Fitting a nanobody to an ANR family regulator

The target is an ANR family transcriptional regulator from Klebsiella aerogenes. The site is a mostly helical surface where positively charged arginines sit among aromatic and small nonpolar side chains.

Target sequence: MSLYSLRFISQETIMATCNHHQHRQLAREAAWLEIRGDYARATLLWQRVSREAPKPQWQAFASRRATLCRSRQPLRSL

Starting nanobody: QVQLVESGGGLAQAGGSLRLSCAASGRTFSTADMAWFRQPPGKEREFVAAGSASGSKTYYADSVKGRFTISRDNAKNTVYLQMNSLKPEDTAVYYCAALTEEDEDSPVFKLYWGQGTQVTVSS

Structure prediction before any mutation:
């Protein structure tokens, strides 16, 4: 990325960067819930991460994490 | 890549204290969230403590809350686990872990593990 390119970062680019930062922080929190073994809350937060993902590949990743966390919750027969 | 090396494990008496250290190398330590896990004999690895990269947030498993303290020294790229009021059930292999982005600016996070250090608490 050239110095000239940095000078022309648009307002829309700045707004998109802020949304990605917020999205990363939400995903980081979901990852921590999963890692700590709080699969019930991790499922819900990964589902939110998936719904709010700004890119399809990030949506797919979060959806897969939500599914995995749901399967790891203590089972209750249906 | 992140490389993590634990030290400070050993034998302790019930009610005693130990301080574990985890030295990190590779990717920027200051941006990684750090955690401690343990694997008791015959059990699955379980979460113990975590601290955010900024140091502003810490998390503890209920079984260690009030007895263990996680801290970090960014100048030494080291995270610590101060373990007080030790109990025989704290006997485990303790692992340091780092949570960081798989790729820069990606919401895909990965957990990197150390080799582990044995802690044994006798009554």
């Amino acid at each position: 990325m050239s110095l000239y390119s940095l000078r022309f970062i648009s307002q829309e680019t700045i707004m998109a960067t802020c949304n990605h930062h917020q999205h990363r922080q939400l995903a980081r929190e979901a990852a921590w819930l999963e890692i700590r073994g709080d699969y019930a809350r991790a499922t819900l937060l990964w589902q939110r991460v998936s719904r709010e993902a700004p890119k399809p590949q990030w949506q797919a990743f979060a959806s897969r994490r939500a599914t995995l966390c749901r399967s790891r919750q203590p089972l209750r027969s249906l | 890549q992140v490389q993590l090396v634990e030290s400070g494990g050993g034998l302790a008496q019930a009610g005693g204290s130990l301080r574990l250290s985890c030295a990190a190398s590779g990717r920027t330590f200051s941006t990684a969230d750090m955690a401690w896990f343990r694997q008791p004999p015959g059990k699955e690895r379980e979460f113990v403590a975590a601290g955010s990269a900024s140091g502003s947030k810490t998390y503890y498993a209920d079984s260690v809350k009030g007895r263990f303290t996680i801290s970090r020294d960014n100048a030494k790229n080291t995270v610590y686990l101060q373990m007080n009021s030790l109990k025989p059930e704290d006997t485990a292999v303790y692992y340091c872990a780092a949570l960081t982005e798989e790729d820069e600016d990606s919401p895909v996070f990965k957990l990197y593990w150390g080799q582990g250090t044995q802690v044994t608490v006798s009554s």

Every structure and binding effect here is computed rather than measured, and could be mistaken. Numbering runs sequentially along each chain, without antibody conventions. Each step makes substitutions in the template, the best binder so far.

At the start, the binder's CDR1 loop meets target Arg28 and Trp32, while CDR2 and the framework reach Trp32, Ile35 and Arg36. CDR3 stretches from target Ile35 across to Arg24, Trp58 and Phe61.

Can we order L99W without a predicted loss of binding? Leu99, in the binder's CDR3, rests against target Ala31, Trp32 and Ile35.

Result: Yes, predicted binding holds steady, and the template stays. The pose shifts, and the tryptophan touches target Ala31, Glu34, Ile35 and Arg65 but not Trp32. The bigger ring seems to trade one set of contacts for another.

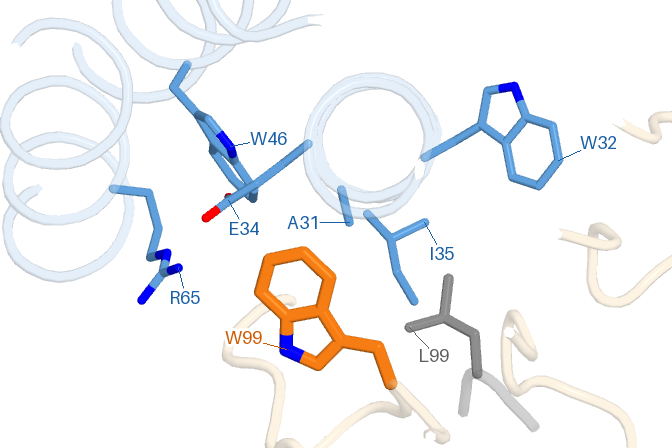
L99W near target Ala31, Trp32 and Ile35, with the old side chain gray, the new one orange and target residues blue. In every panel, a dashed line is a polar contact in that particular model; the text goes by what most predictions agree on, which may be fewer bonds.

Would T31N, A35L and D105K be a step backward? In the binder, Thr31 has a backbone hydrogen bond with target Arg28, Ala35 lies against Trp32, and Asp105 grazes Arg24 and Trp58.

Result: No, the prediction is more like standing still, so none is kept. In a shifted pose, Asn31 only brushes target Arg28 and Leu35 meets Ile35. Lys105 remains peripheral, which may be why reversing that charge is tolerated here.

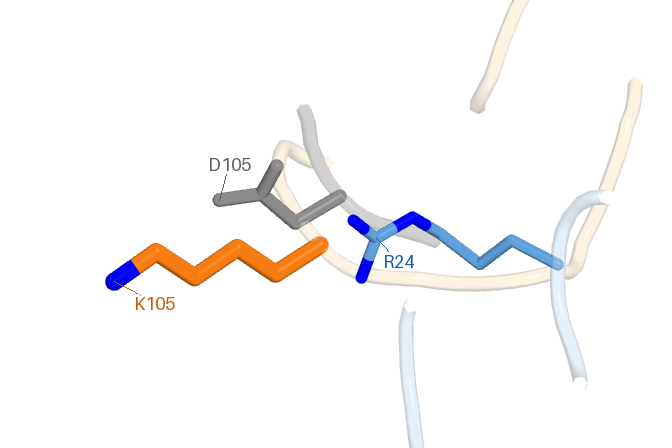
D105K beside target Arg24.

Does the D33S, Y59W, F109V variant show enhanced predicted affinity? Binder Asp33 forms a salt bridge with target Arg28 and a hydrogen bond with Trp32. Tyr59 leans on target Arg36, and Phe109 covers Ala27 and Arg28.

Result: No, predicted affinity is diminished, and no reliable pose emerges. Serine cannot replace aspartate's charge, a plausible cost, but any of the three could be responsible.

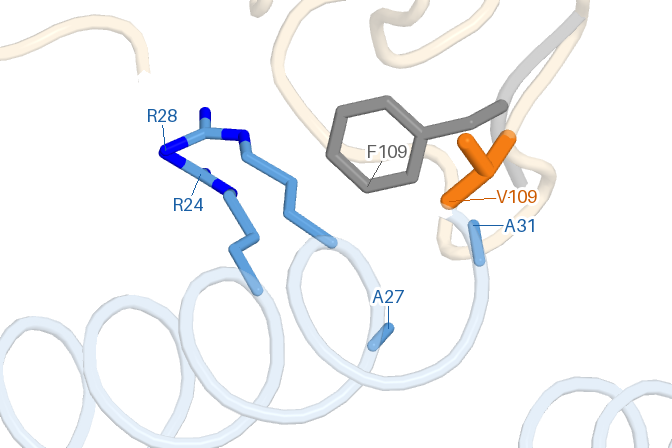
F109V with target Arg24, Ala27, Arg28 and Ala31.

Would A35P, L99T and F109Y be expected to raise or lower binding? Binder Ala35 and Leu99 both touch target Trp32, while Phe109 sits over Ala27 and Arg28.

Result: Lower it, most likely. The model cannot place this variant with confidence. Proline may disturb the binder's strand and threonine offers less nonpolar surface, though the effects cannot be separated.

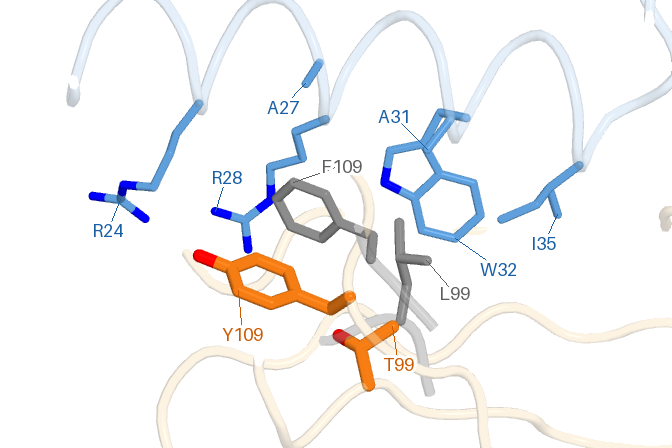
F109Y and L99T laid onto the earlier design's pose, near target Arg28, Ala31, Trp32 and Ile35.

Is it safe to order A53S with L99D? Ala53, in the binder's CDR2, just reaches target Arg28, and Leu99 occupies the patch of Ala31, Trp32 and Ile35.

Result: No, predicted binding drops, and the pose is uncertain. The likelier culprit is aspartate, since burying a charge against nonpolar side chains means giving up its water.

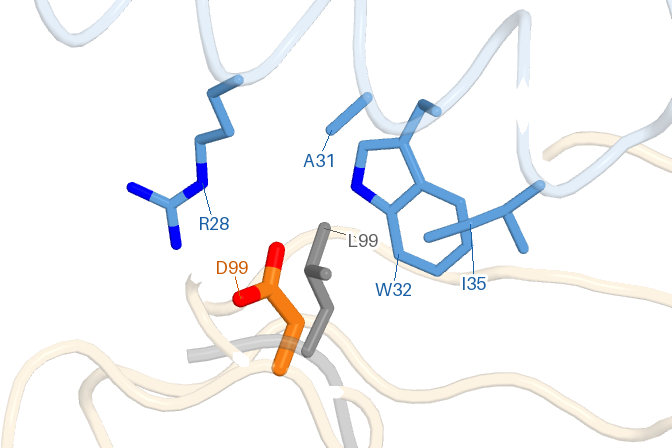
L99D laid onto the earlier design's pose, among target Arg28, Ala31, Trp32 and Ile35.

Would L99P alone set the binder back? It replaces the same leucine beside target Ala31, Trp32 and Ile35.

Result: Yes, predicted binding worsens, with no dependable pose. Proline is nonpolar, but it is short and restricts the backbone. Since tryptophan was tolerated, the position probably needs reach and an undistorted base for CDR3.

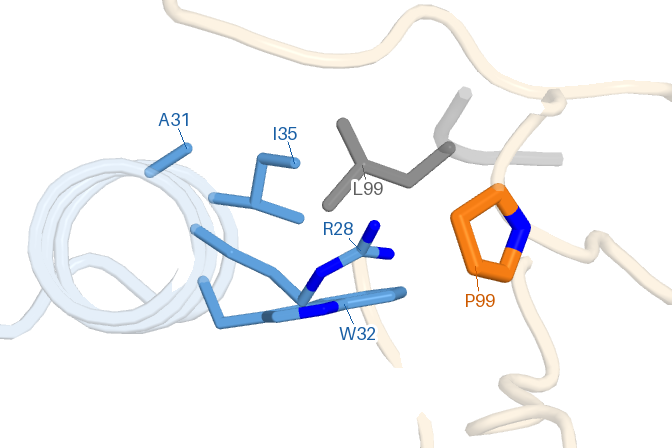
L99P with target Arg28, Ala31, Trp32 and Ile35.

Do V108A and F109P enhance modelled affinity over the template? In the binder's CDR3, Val108 touches target Phe61, and Phe109 touches Ala27 and Arg28.

Result: Yes, modelled affinity is greatly enhanced, and this becomes the template. Ala108 and Pro109 keep those contacts, and the proline adds target Ala31. Binder Lys57 gains a salt bridge to target Glu29, and Glu104 a backbone hydrogen bond with Arg24, although Leu99 lets go of Ile35. Smaller side chains may let the loop settle better, but neither can claim the credit alone.

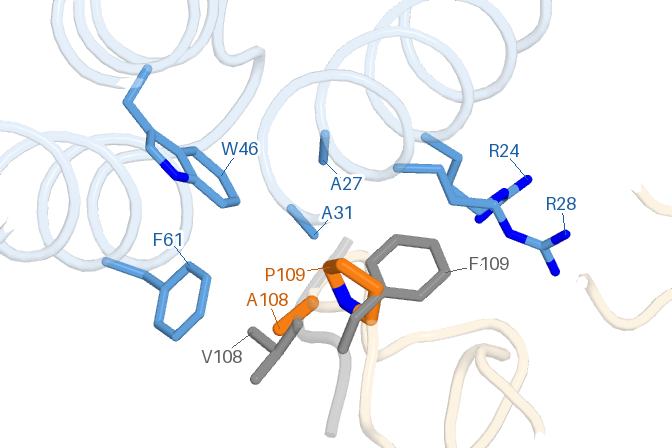
F109P and V108A with target Ala27, Arg28, Ala31 and Phe61.

Should E104D with P107L raise or lower predicted binding? Binder Glu104 makes that new bond with target Arg24, and Pro107 rests on Trp58.

Result: Lower it, most likely by a lot, so both are dropped. Leu107 spreads across target Ala27, Trp58 and Phe61, but Asp104 loses the hydrogen bond and Pro109 leaves Arg28. A weaker hold on the arginines may outweigh the added nonpolar contact.

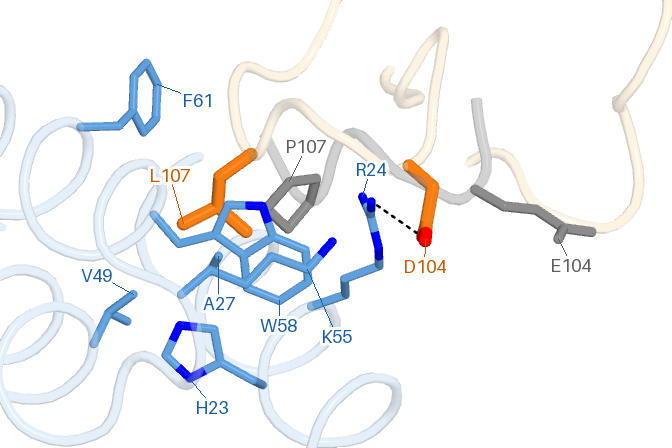
P107L and E104D near target Arg24, Ala27, Trp58 and Phe61.

Can we order Y59F and T100S without worry? Binder Tyr59 lies along target Arg36, and Thr100 hydrogen bonds to Arg28 in this template.

Result: No, binding is predicted to drop. Phe59 touches both target Trp32 and Arg36, but Ser100 scarcely reaches Arg28, and binder Lys57 loses its salt bridge to Glu29. Those polar losses may explain why two conservative substitutions prove costly.

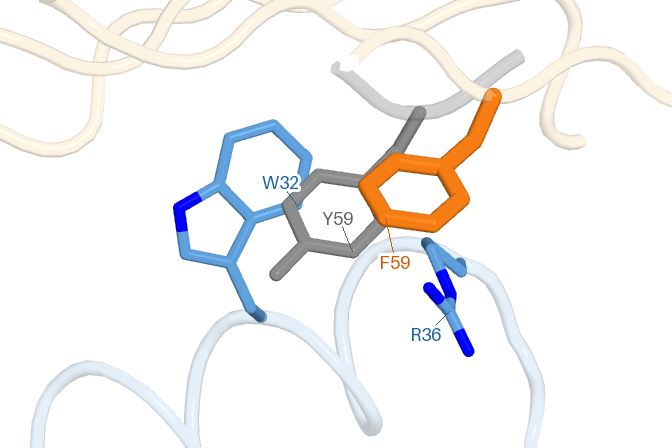
Y59F beside target Trp32 and Arg36.

Would P107L, P109L and L111M be a step backward? Binder Pro107 touches target Trp58, Pro109 spans Ala27, Arg28 and Ala31, and Leu111 meets Ile35.

Result: No, they are a predicted step forward and form the new template. Leu107 nestles among target Arg24, Ala27, Trp58 and Phe61. Leu109 retains only Arg28, Met111 skims Ile35, and binder Tyr59 picks up Trp32. Leucine filling that largely nonpolar hollow is a plausible source of the gain. P107L also appeared in a variant that fared badly, so its companions evidently matter.

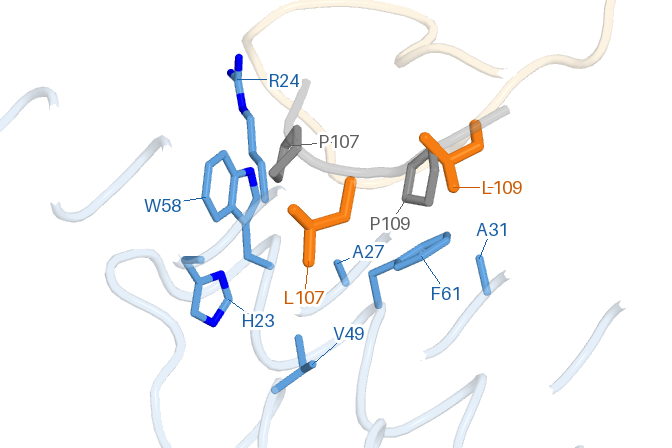
P107L and P109L with target Arg24, Ala27, Ala31, Trp58 and Phe61.

Does the E101H variant show enhanced predicted affinity? Glu101, in the binder's CDR3, currently forms a salt bridge with target Arg28.

Result: Yes, predicted affinity is enhanced, and His101 joins the template. It lies against target Arg24 and Arg28, hydrogen bonding to the backbone of the first and also to the second. Binder Asp103 and Ser106 gain backbone hydrogen bonds with Arg24, while Thr31 loses its bond to Arg28. A flat, usually uncharged ring that both packs and hydrogen bonds seems worth more here than the salt bridge.

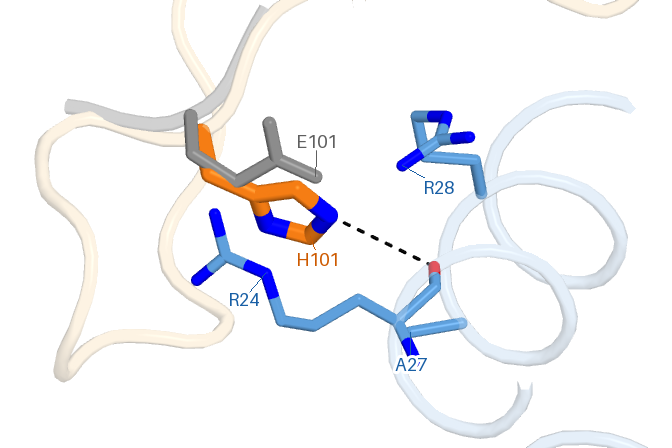
E101H with target Arg24, Ala27 and Arg28.

Relative to the template, would S52N, Y59N and L109M raise or lower expected binding? Binder Ser52 grazes target Gln25, Tyr59 rests on Trp32, and Leu109 on Arg28.

Result: Lower it, most likely, so the template stands. Asn52 finds no stable partner, Asn59 hydrogen bonds to target Arg36, and Met109 reaches Ala27, Arg28, Ala31 and Trp46. Losing the aromatic cover on Trp32 may cost more than methionine's reach returns.

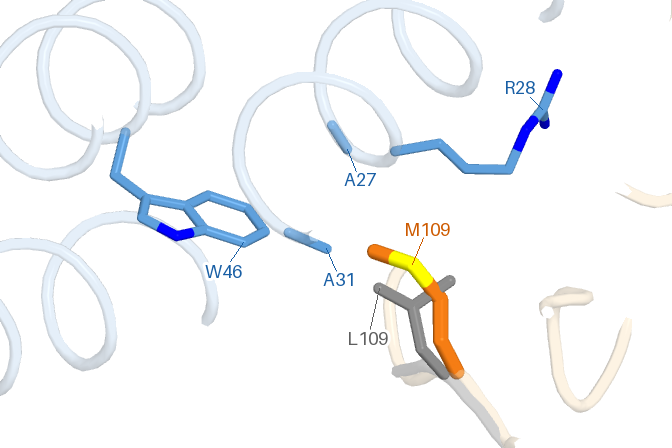
L109M among target Ala27, Arg28, Ala31 and Trp46.

Could we order A35R and S56Q and expect to keep binding? Binder Ala35 sits against target Trp32, and Ser56 hydrogen bonds to Gln25.

Result: No, predicted binding falls sharply. Arg35 touches target Ile35 instead, and Gln56 has no lasting contact. Binder Asp33 loses both its salt bridge to Arg28 and its hydrogen bond to Trp32, suggesting that the long, charged arginine disrupts its neighbor.

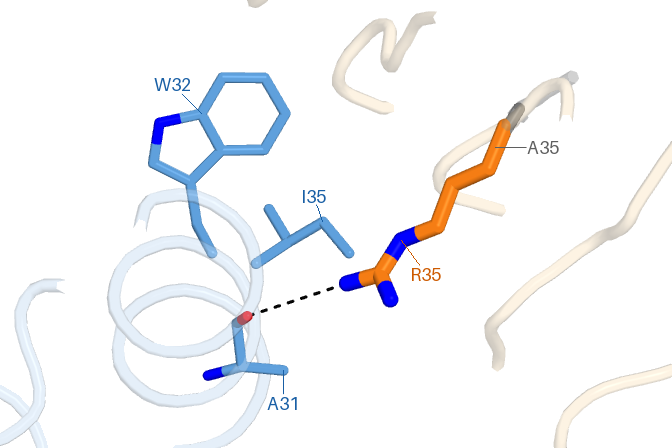
A35R near target Ala31, Trp32 and Ile35, with the old binder laid onto the new pose.

Would D105F with L107D move the binder backward? Binder Asp105 now has a salt bridge with target Lys55 and a backbone hydrogen bond with Trp58. Leu107 contacts target His23, Arg24, Ala27, Trp58 and Phe61.

Result: Yes, modelled binding worsens greatly, and the pose shifts. Phe105 makes only glancing contacts, while Asp107 hydrogen bonds to target His23 and keeps Trp58 but abandons Arg24, Ala27 and Phe61. The pair probably fails by removing a useful charge and putting one where a nonpolar group fits.

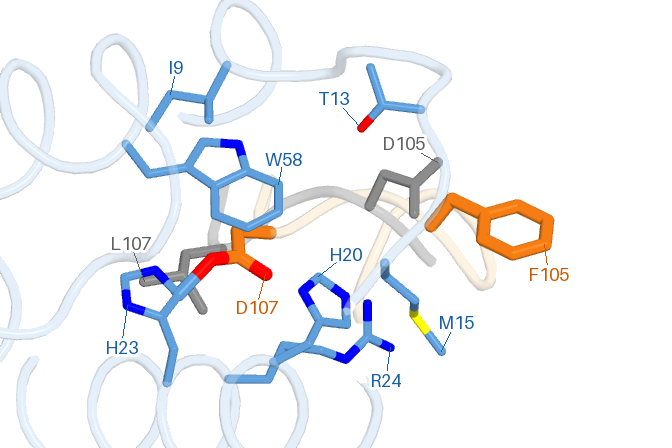
L107D and D105F near target His20, His23, Arg24 and Trp58, with the old binder laid onto the new pose.

Is affinity predicted to be enhanced by H101R? Binder His101 touches and hydrogen bonds with target Arg24 and Arg28.

Result: No, predicted affinity is much diminished. Arg101 brings a positive charge close to both target arginines, and binder Asp103 loses its bond to Arg24. Repulsion is the likely reason, consistent with glutamate and histidine both doing better here.

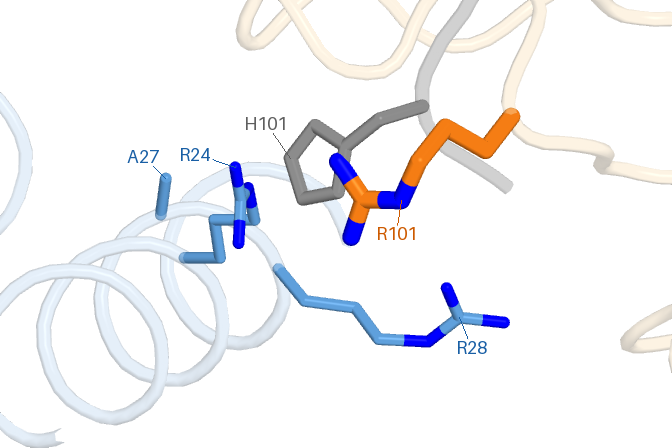
H101R with target Arg24, Ala27 and Arg28.

Which way would D33N, L99F and L107K be expected to move binding? Binder Asp33 and Leu99 both engage target Arg28 and Trp32, and Leu107 fills the hollow by Trp58 and Phe61.

Result: Most likely far down, with no trustworthy pose. Asparagine cannot form the salt bridge, and lysine brings positive charge to a nonpolar spot near target Arg24. Either could hurt, and phenylalanine's share is unknown.

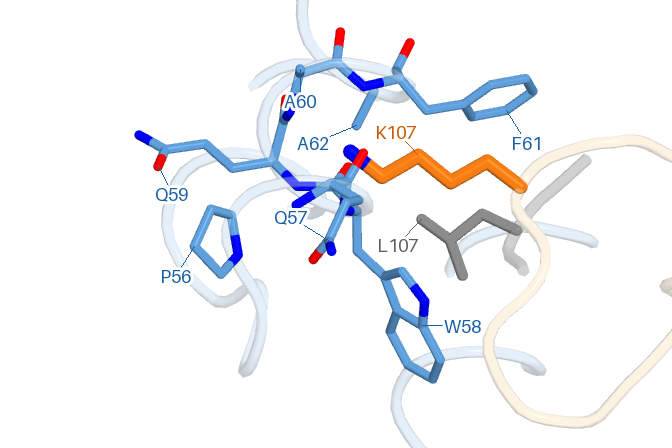
L107K laid onto the earlier design's pose, near target Pro56, Trp58 and Phe61.

Can we order D33E, S56D and H101N without losing predicted binding? Binder Asp33 holds target Arg28 and Trp32, Ser56 bonds to Gln25, and His101 links Arg24 and Arg28.

Result: No, binding is predicted to drop steeply, and the placement is unresolved. Glutamate keeps the charge but may be too long, and asparagine lacks histidine's ring. Without a pose, these remain guesses.

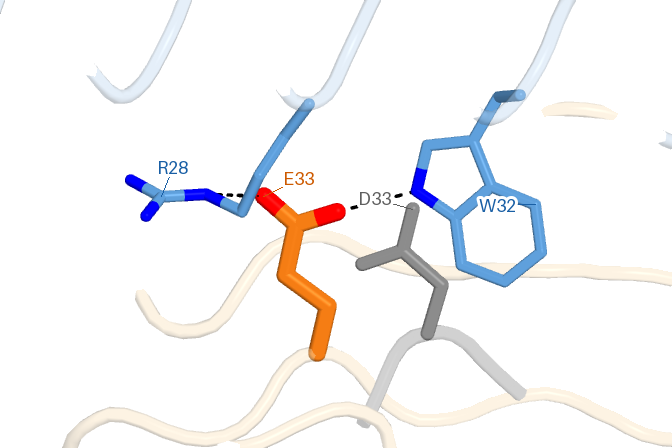
D33E beside target Arg28 and Trp32.

The best design overall is the template that emerged from E101H. Relative to the start it carries E101H, P107L, V108A, F109L and L111M, all in CDR3. It is predicted to bind far better, though the modelled interface is only moderately confident.

Final nanobody: QVQLVESGGGLAQAGGSLRLSCAASGRTFSTADMAWFRQPPGKEREFVAAGSASGSKTYYADSVKGRFTISRDNAKNTVYLQMNSLKPEDTAVYYCAALTHEDEDSLALKMYWGQGTQVTVSS

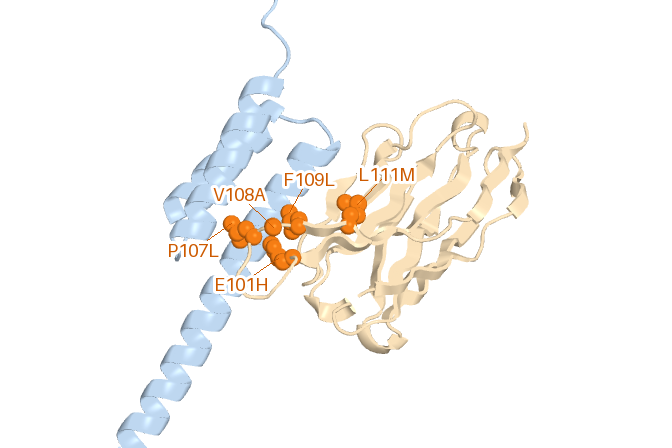
The whole final complex, with the target pale blue, the binder pale orange and side chains that differ from the start as orange spheres.

The predictions favor a binder that meets target Arg24 and Arg28 with acidic or neutral polar groups. That means histidine at binder position 101, aspartate at 33, and a CDR3 whose residues 103, 104 and 106 make backbone hydrogen bonds with Arg24. Binder Asp105 pairs with target Lys55, and Ser56 with Gln25.

They also favor nonpolar cover on two patches. Target Trp32 is surrounded by binder Ala35, Phe37, Phe47, Tyr59 and Leu99, while the hollow by target Ala27, Trp58 and Phe61 takes Leu107, with Ala108 alongside. Binder position 109 does well with proline or leucine, though these were only tried alongside other substitutions.

The clearest things to avoid are arginine at binder position 101 and proline at 99, each unfavorable on its own. Combined substitutions also argue, less directly, against charges at 35, 99 or 107, and against replacing Asp33 or Tyr59.